Interviewer: A glutamate on one of the target's helices sits in the middle of the site, among hydrophobic neighbours. The protein is a winged helix-turn-helix transcriptional regulator from Clostridia.

The target: MNTEWMGRYRPLVAALVRHSNIMQRGLSAKTEIDEGICLNAQEWQVLEYIIEHMSDDAHMNLISDRLGIPQSSFSKMVKVLCGYGLVEKYQMTNNRKNIILRPSEYGISFYSRHASSLMESTFSNFFAQLDAFSDEDILQFTHALETLNDDVPKGSQPAPAQLVKASSVHPQK

The starting minibinder: GYEELFERLKRIFPELLTDEEIKEVVEWLKKYAKESKKTAKEAAKELAEKIAKDRPELYQVVFTLAMALYDKAQYKEIN

Here is the predicted structure of the unmutated complex.
Amino acid sequence: MNTEWMGRYRPLVAALVRHSNIMQRGLSAKTEIDEGICLNAQEWQVLEYIIEHMSDDAHMNLISDRLGIPQSSFSKMVKVLCGYGLVEKYQMTNNRKNIILRPSEYGISFYSRHASSLMESTFSNFFAQLDAFSDEDILQFTHALETLNDDVPKGSQPAPAQLVKASSVHPQK
Amino acid sequence: GYEELFERLKRIFPELLTDEEIKEVVEWLKKYAKESKKTAKEAAKELAEKIAKDRPELYQVVFTLAMALYDKAQYKEIN
């Protein structure tokens, strides 16, 4: 068995694993983004995805899969975003069963007012490290990272929860 | 109608969009709601490109807003 199969890539793999572990510890922590609106990192990612992929007719199952978020957790995050009035749920008028997620007008304004500050505080030092790379290099690295997501062993993952709560409605106040 | 929409967008997008940019969005919606042969995506892209020509940072917010305004009649809202 070859124990040196990573070769020169071992420090990169270690850095990816460490970053993933650090992010996992902070995923449930809420941050107050604006007065009275508290989101965790994954809830922000969900809002960001919906806004950035508006043109894709993104429905709930697709977004959950694309973000790598378990269905049950994703459903709770959507409920939070809807409760703040940032995201809205729709169905096609031709009675399709898929729920379509759209940002509200307020959600678009909220995201647009806060995105740059949050991205700068998170990424500015990282992007400074990447400035020496060409656009082509960054694109190639992006594609390489995506192959990690495609190659996750299926037998080691827990079964995802299904969304079956379309008829659950709380009374409005 | 459209004057209520203008005032709503002015309230929701303060300092993000100018009054002239909001007026362009509302006038765009009037035109494409009546006569457009284009998809919502195509029409929203054209509006976003027009506004972003002078302020490139606004492309995504204008595109997303235009899509949200145009497509609402196409979908049934659920909770």

How do they meet?

Designer: Every structure and outcome here is a model's prediction, with nothing measured. That glutamate, the target's Glu105, forms salt bridges with binder Arg8 and Lys72 and touches binder Leu9, Ile12, Phe13 and Leu69. The binder's fourth helix crosses the target's Ile51, Met54 and Ile108.

Interviewer: What does Q60P+T64P+D71W do?

Designer: It gives a predicted gain and becomes the parent, the design that candidates are built on and compared with. Binder Gln60 and Thr64 lose their hydrogen bonds to the target's Ile51 backbone, though Pro64 still rests against target Ile51 and Ile108. Binder Asp71 only grazes target Arg102, whereas Trp71 lies against it and Tyr90, a surface suited to a broad ring. The pose also shifts, so no single swap can take the credit.

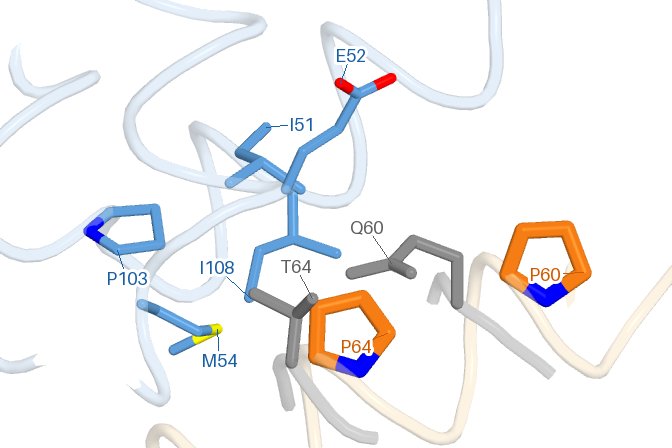
T64P and Q60P near target Ile51, Met54 and Ile108, with old side chains gray, new ones orange and target residues blue. These views use one predicted model apiece and draw its polar contacts as dashes; the discussion ignores those that don't recur across predictions.

Interviewer: And L9R+L65M?

Designer: A large predicted loss. Both binder leucines touch target Glu105 in the parent, and the candidate has no reliable placement. Arginine might seem a natural partner for glutamate, but these leucines may also support the binder's own fold.

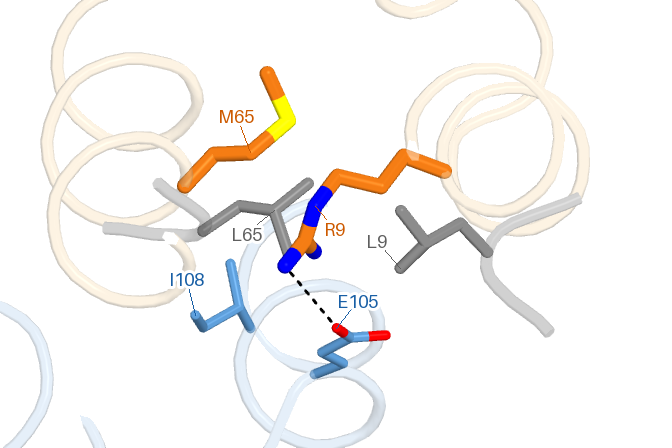
L9R and L65M beside target Glu105 and Ile108.

Interviewer: How about M67L+W71Y+K76M?

Designer: That is predicted to be neutral, so the parent stays. Binder Leu67 keeps target Met54 but lets go of Ser55. Tyr71 retains target Arg102 and trades Tyr90 for Met54 and Ser55, while binder position 76 has no lasting contact either way. The changes may roughly cancel.

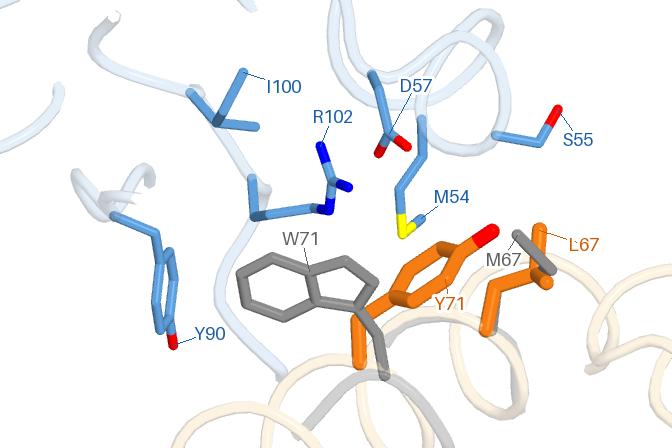
W71Y and M67L with target Met54, Ser55, Tyr90 and Arg102.

Interviewer: What about L16F?

Designer: The modelled interface improves, and this is the new parent. In a binder loop, Leu16 touches target Ser109 and Arg113; Phe16 covers Ser112 and Arg113, and neighbouring binder Glu15 gains a salt bridge to that arginine. The flat ring plausibly suits the arginine's long side chain and helps position it.

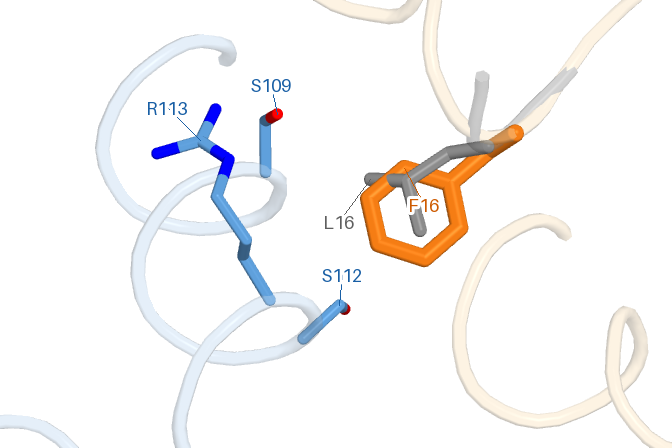
L16F beside target Ser109, Ser112 and Arg113.

Interviewer: And E15D+A68E+K72W?

Designer: It is predicted to destabilize the complex severely, leaving no dependable pose. In the parent, binder Glu15 pairs with target Arg113, and Lys72 with target Glu88 and Glu105. Aspartate shortens the first link, tryptophan cannot form the others, and binder Glu68 would put a charge near target Met54 and Ile108. Any of these could hurt.

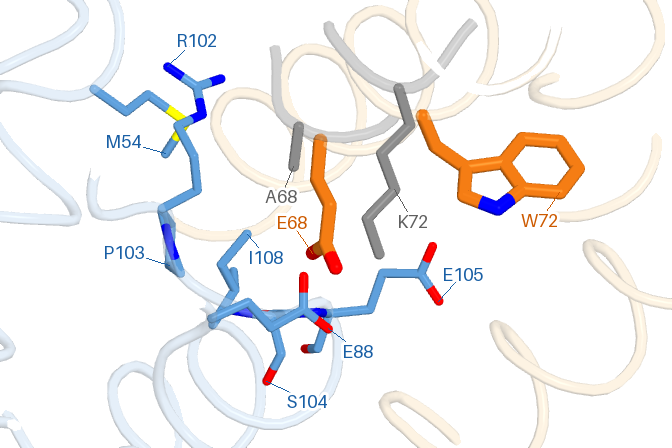
A68E and K72W laid onto the parent's pose, near target Met54, Glu88, Glu105 and Ile108.

Interviewer: What happens with F16L+E46R?

Designer: The candidate is predicted to bind worse. Binder Leu16 touches target Ser109, Ser112 and Arg113, but the salt bridge from binder Glu15 disappears, and new contacts elsewhere apparently do not compensate. Binder position 46 makes no steady contact before or after. This fits the earlier benefit of phenylalanine, though Arg46 could contribute indirectly.

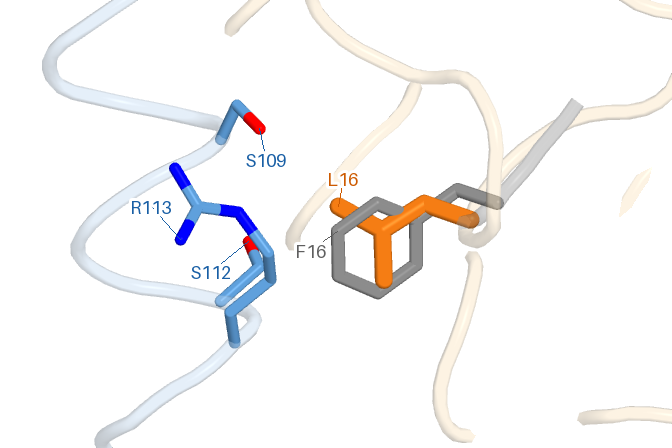
F16L with target Ser109, Ser112 and Arg113.

Interviewer: Where does A68L+E77L lead?

Designer: To a predicted gain, and both swaps carry forward. Binder Ala68 only brushes its surroundings, whereas Leu68 reaches target Met54, Arg102, Glu105 and Ile108, apparently filling spare room. In the binder's terminal loop, Glu77 has no stable partner, but Leu77 settles against target Tyr90. Both add nonpolar contact, and their shares cannot be separated.

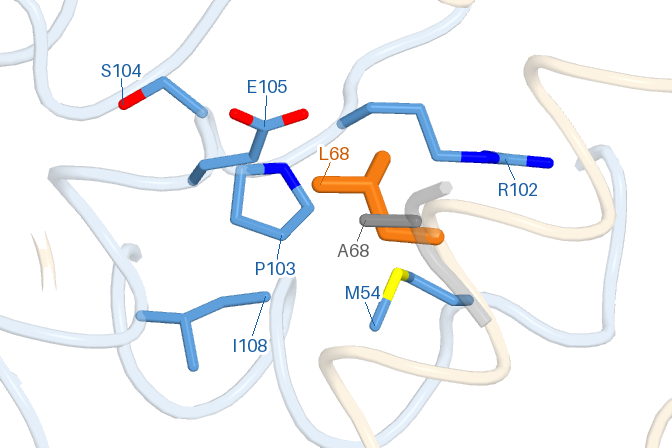
A68L among target Met54, Arg102, Glu105 and Ile108.

Interviewer: What of V61N+L68Q?

Designer: The modelled interface deteriorates sharply, and the binder finds no convincing position. Binder Val61 lightly touches target Ile108 and Ser112, while Leu68 occupies the hollow by target Met54. Both become polar amides, which are probably costly to bury without hydrogen-bond partners.

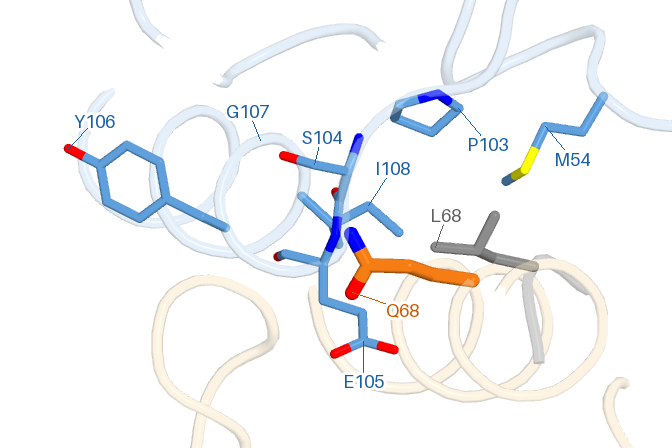
L68Q laid onto the parent's pose, near target Met54, Glu105 and Ile108.

Interviewer: And F13Y+K72L?

Designer: The predicted loss is large, with no trustworthy pose. Binder Phe13 lies across target Glu105, Ile108 and Ser109, where an added hydroxyl might not fit. Leucine also removes the charge that binder Lys72 offers to Glu105. Either could be responsible.

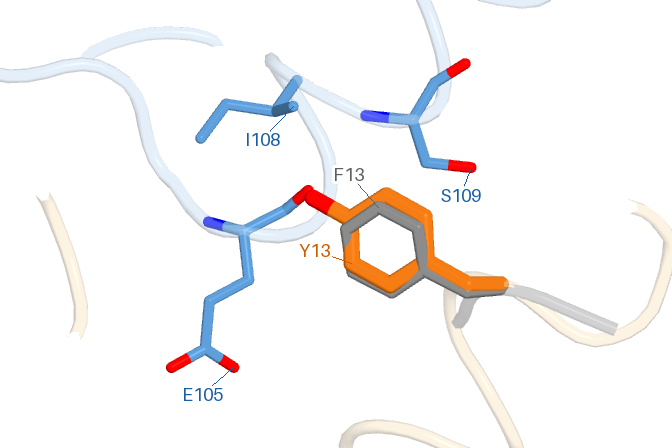
F13Y laid onto the parent's pose, beside target Glu105, Ile108 and Ser109.

Interviewer: How does P60R+L65I+L68M fare?

Designer: It is predicted to be deleterious. Binder Pro60 merely skims target Ser112, whereas Arg60 forms a salt bridge with target Glu52 and a hydrogen bond to Tyr111. Binder Ile65 sits closer against target Ile108. However, Met68 lacks leucine's contact with target Arg102, and binder Lys72 loses its bridge to Glu105. Those losses may outweigh the additions.

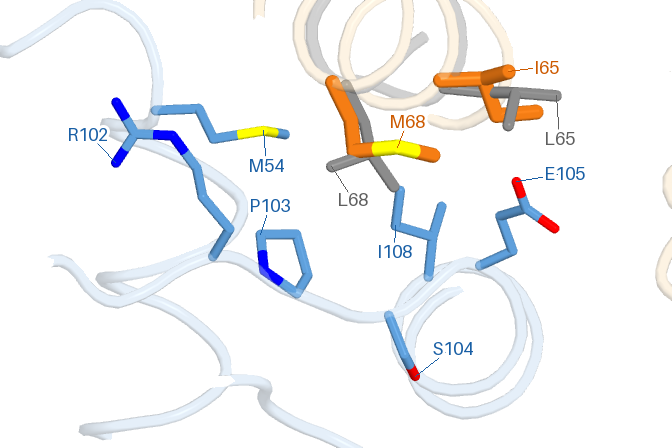
L68M and L65I near target Met54, Arg102, Glu105 and Ile108.

Interviewer: What about L9Y+V61Q?

Designer: This candidate is predicted to bind far worse. Binder Gln61 makes fuller contact with target Ser112 than valine does, but Tyr9 hardly reaches target Glu105, which Leu9 lies against. Binder Phe13 also loses target Ile108, and Phe16 loses Arg113. The larger side chains may disturb the neighbouring packing.

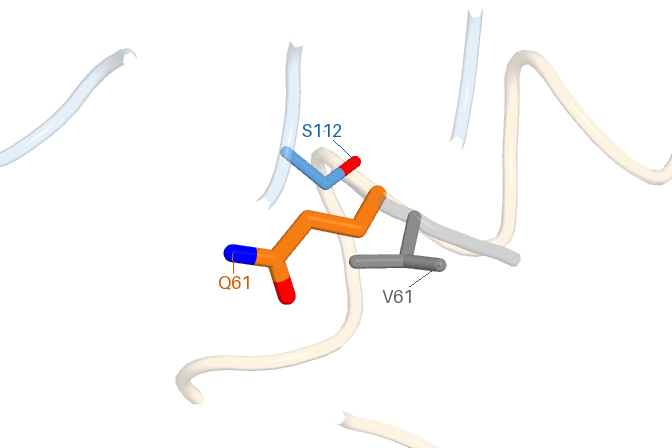
V61Q beside target Ser112.

Interviewer: And P64M+L69H?

Designer: A predicted loss. Binder Met64 adds target Met54 and Tyr111 to proline's contacts, and His69 hydrogen-bonds to target Glu105, which Leu69 only grazes. Yet binder Leu68 loses Met54, and Lys72 loses its salt bridge. The newcomers may be displacing better partners.

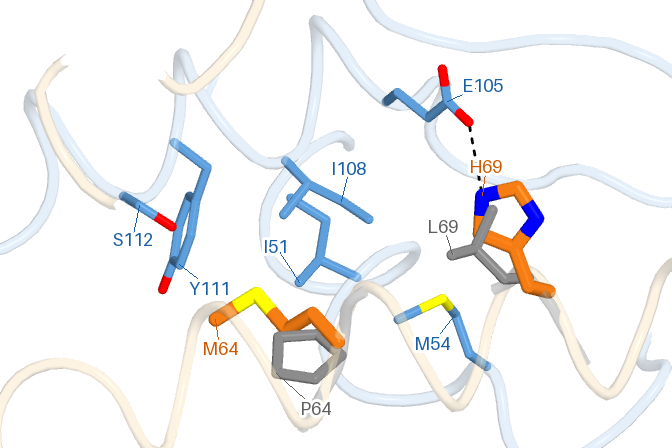
P64M and L69H with the old binder laid onto the new pose, near target Ile51, Met54, Glu105 and Tyr111.

Interviewer: What does K72M do alone?

Designer: It is predicted to destabilize the complex greatly, and no credible pose remains. Methionine is about as long as the binder's lysine but cannot form its salt bridge with target Glu105. That points to the charge as what matters, consistent with the candidates carrying tryptophan or leucine here.

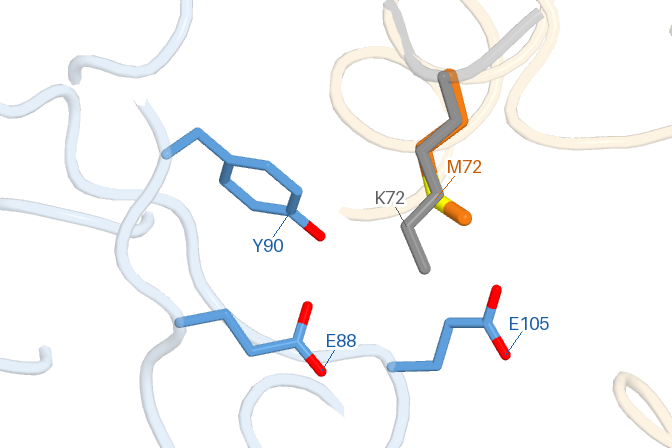
K72M laid onto the parent's pose, near target Glu88, Tyr90 and Glu105.

Interviewer: How about I12F+L69R+K72H?

Designer: The modelled interface deteriorates badly. Binder Arg69 takes over the salt bridge to target Glu105, while His72 only skirts target Glu88 and Tyr90. Binder Phe12 keeps its backbone hydrogen bond to target Ser109 but touches Tyr106 instead of Glu105. The pose shifts, and binder Leu68 leaves target Met54. Relocating the charge does not seem sufficient, at least in this combination.

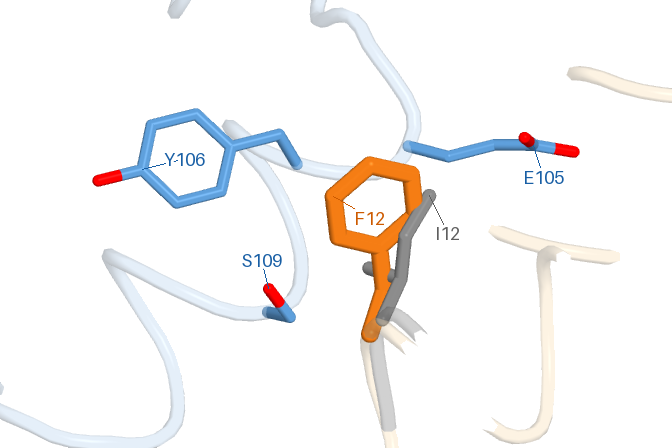
I12F with target Glu105, Tyr106 and Ser109.

Interviewer: And F13S+E15S?

Designer: That brings a large predicted loss. Binder Ser13 retains only a faint contact with target Ser109, giving up Glu105 and Ile108, and Ser15 loses the bridge to target Arg113. The loop probably loses both its nonpolar anchor and its charged tether.

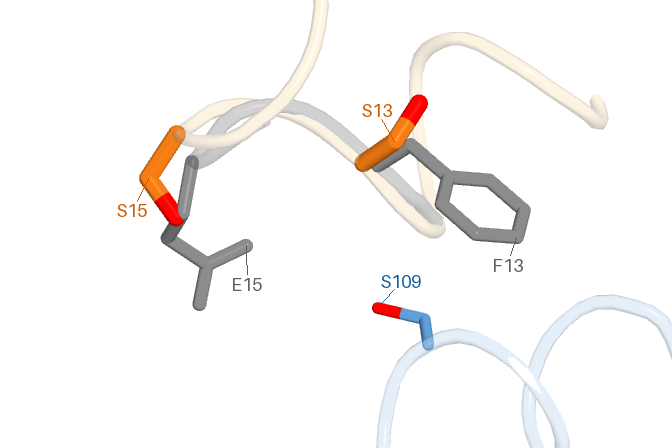
F13S and E15S with the old binder laid onto the new pose, near target Ser109.

Interviewer: What does F13R do?

Designer: It is predicted to be strongly deleterious. Binder Arg13 holds none of phenylalanine's contacts and makes no salt bridge, although target Glu105 is nearby. Binder Arg8 also loses its packing against that glutamate. Together with the tyrosine and serine candidates, this suggests the position needs a bulky, nonpolar side chain.

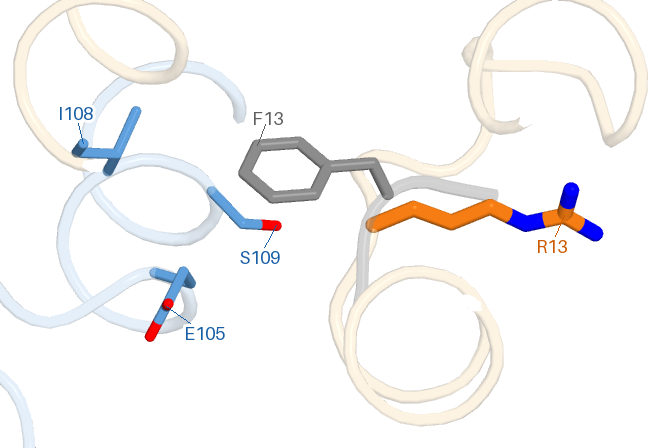
F13R beside target Glu105, Ile108 and Ser109.

Interviewer: Which design comes out best overall?

Designer: The one carrying L16F+Q60P+T64P+A68L+D71W+E77L. It is predicted to bind far better than the start, with a confidently modelled interface.

Its sequence: GYEELFERLKRIFPEFLTDEEIKEVVEWLKKYAKESKKTAKEAAKELAEKIAKDRPELYPVVFPLAMLLYWKAQYKLIN

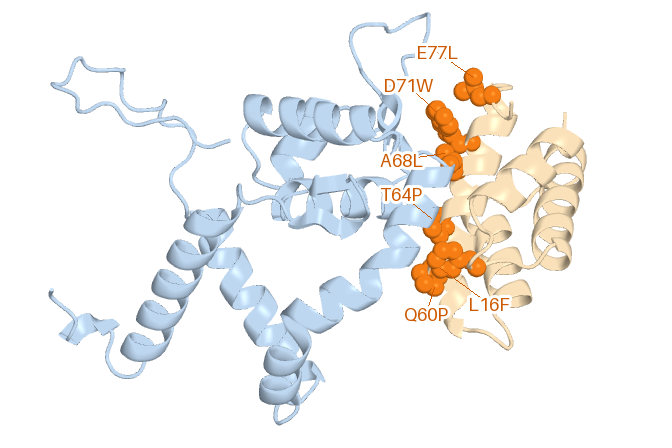
The whole final complex, with the target pale blue, the binder pale orange and side chains that differ from the start as orange spheres.

Interviewer: So what does this target want from a binder?

Designer: The predictions favor a positive charge on target Glu105 from binder Lys72, accompanied by Arg8, with nonpolar Leu9, Ile12 and Phe13 around it. Single swaps give the clearest support to Lys72, Phe13 and Phe16, which joins Glu15 at target Arg113. With less certain individual credit, they favor binder Pro64 by target Ile51, Leu68 between Met54 and Ile108, an aromatic ring at binder position 71 against Arg102, and Leu77 on Tyr90.

They disfavor removing the charge at binder position 72, putting polar groups at 13 and, tentatively, doing so at 9, 61 or 68. Extra contacts are a poor trade in these models when they displace the Lys72 salt bridge or loosen Leu68.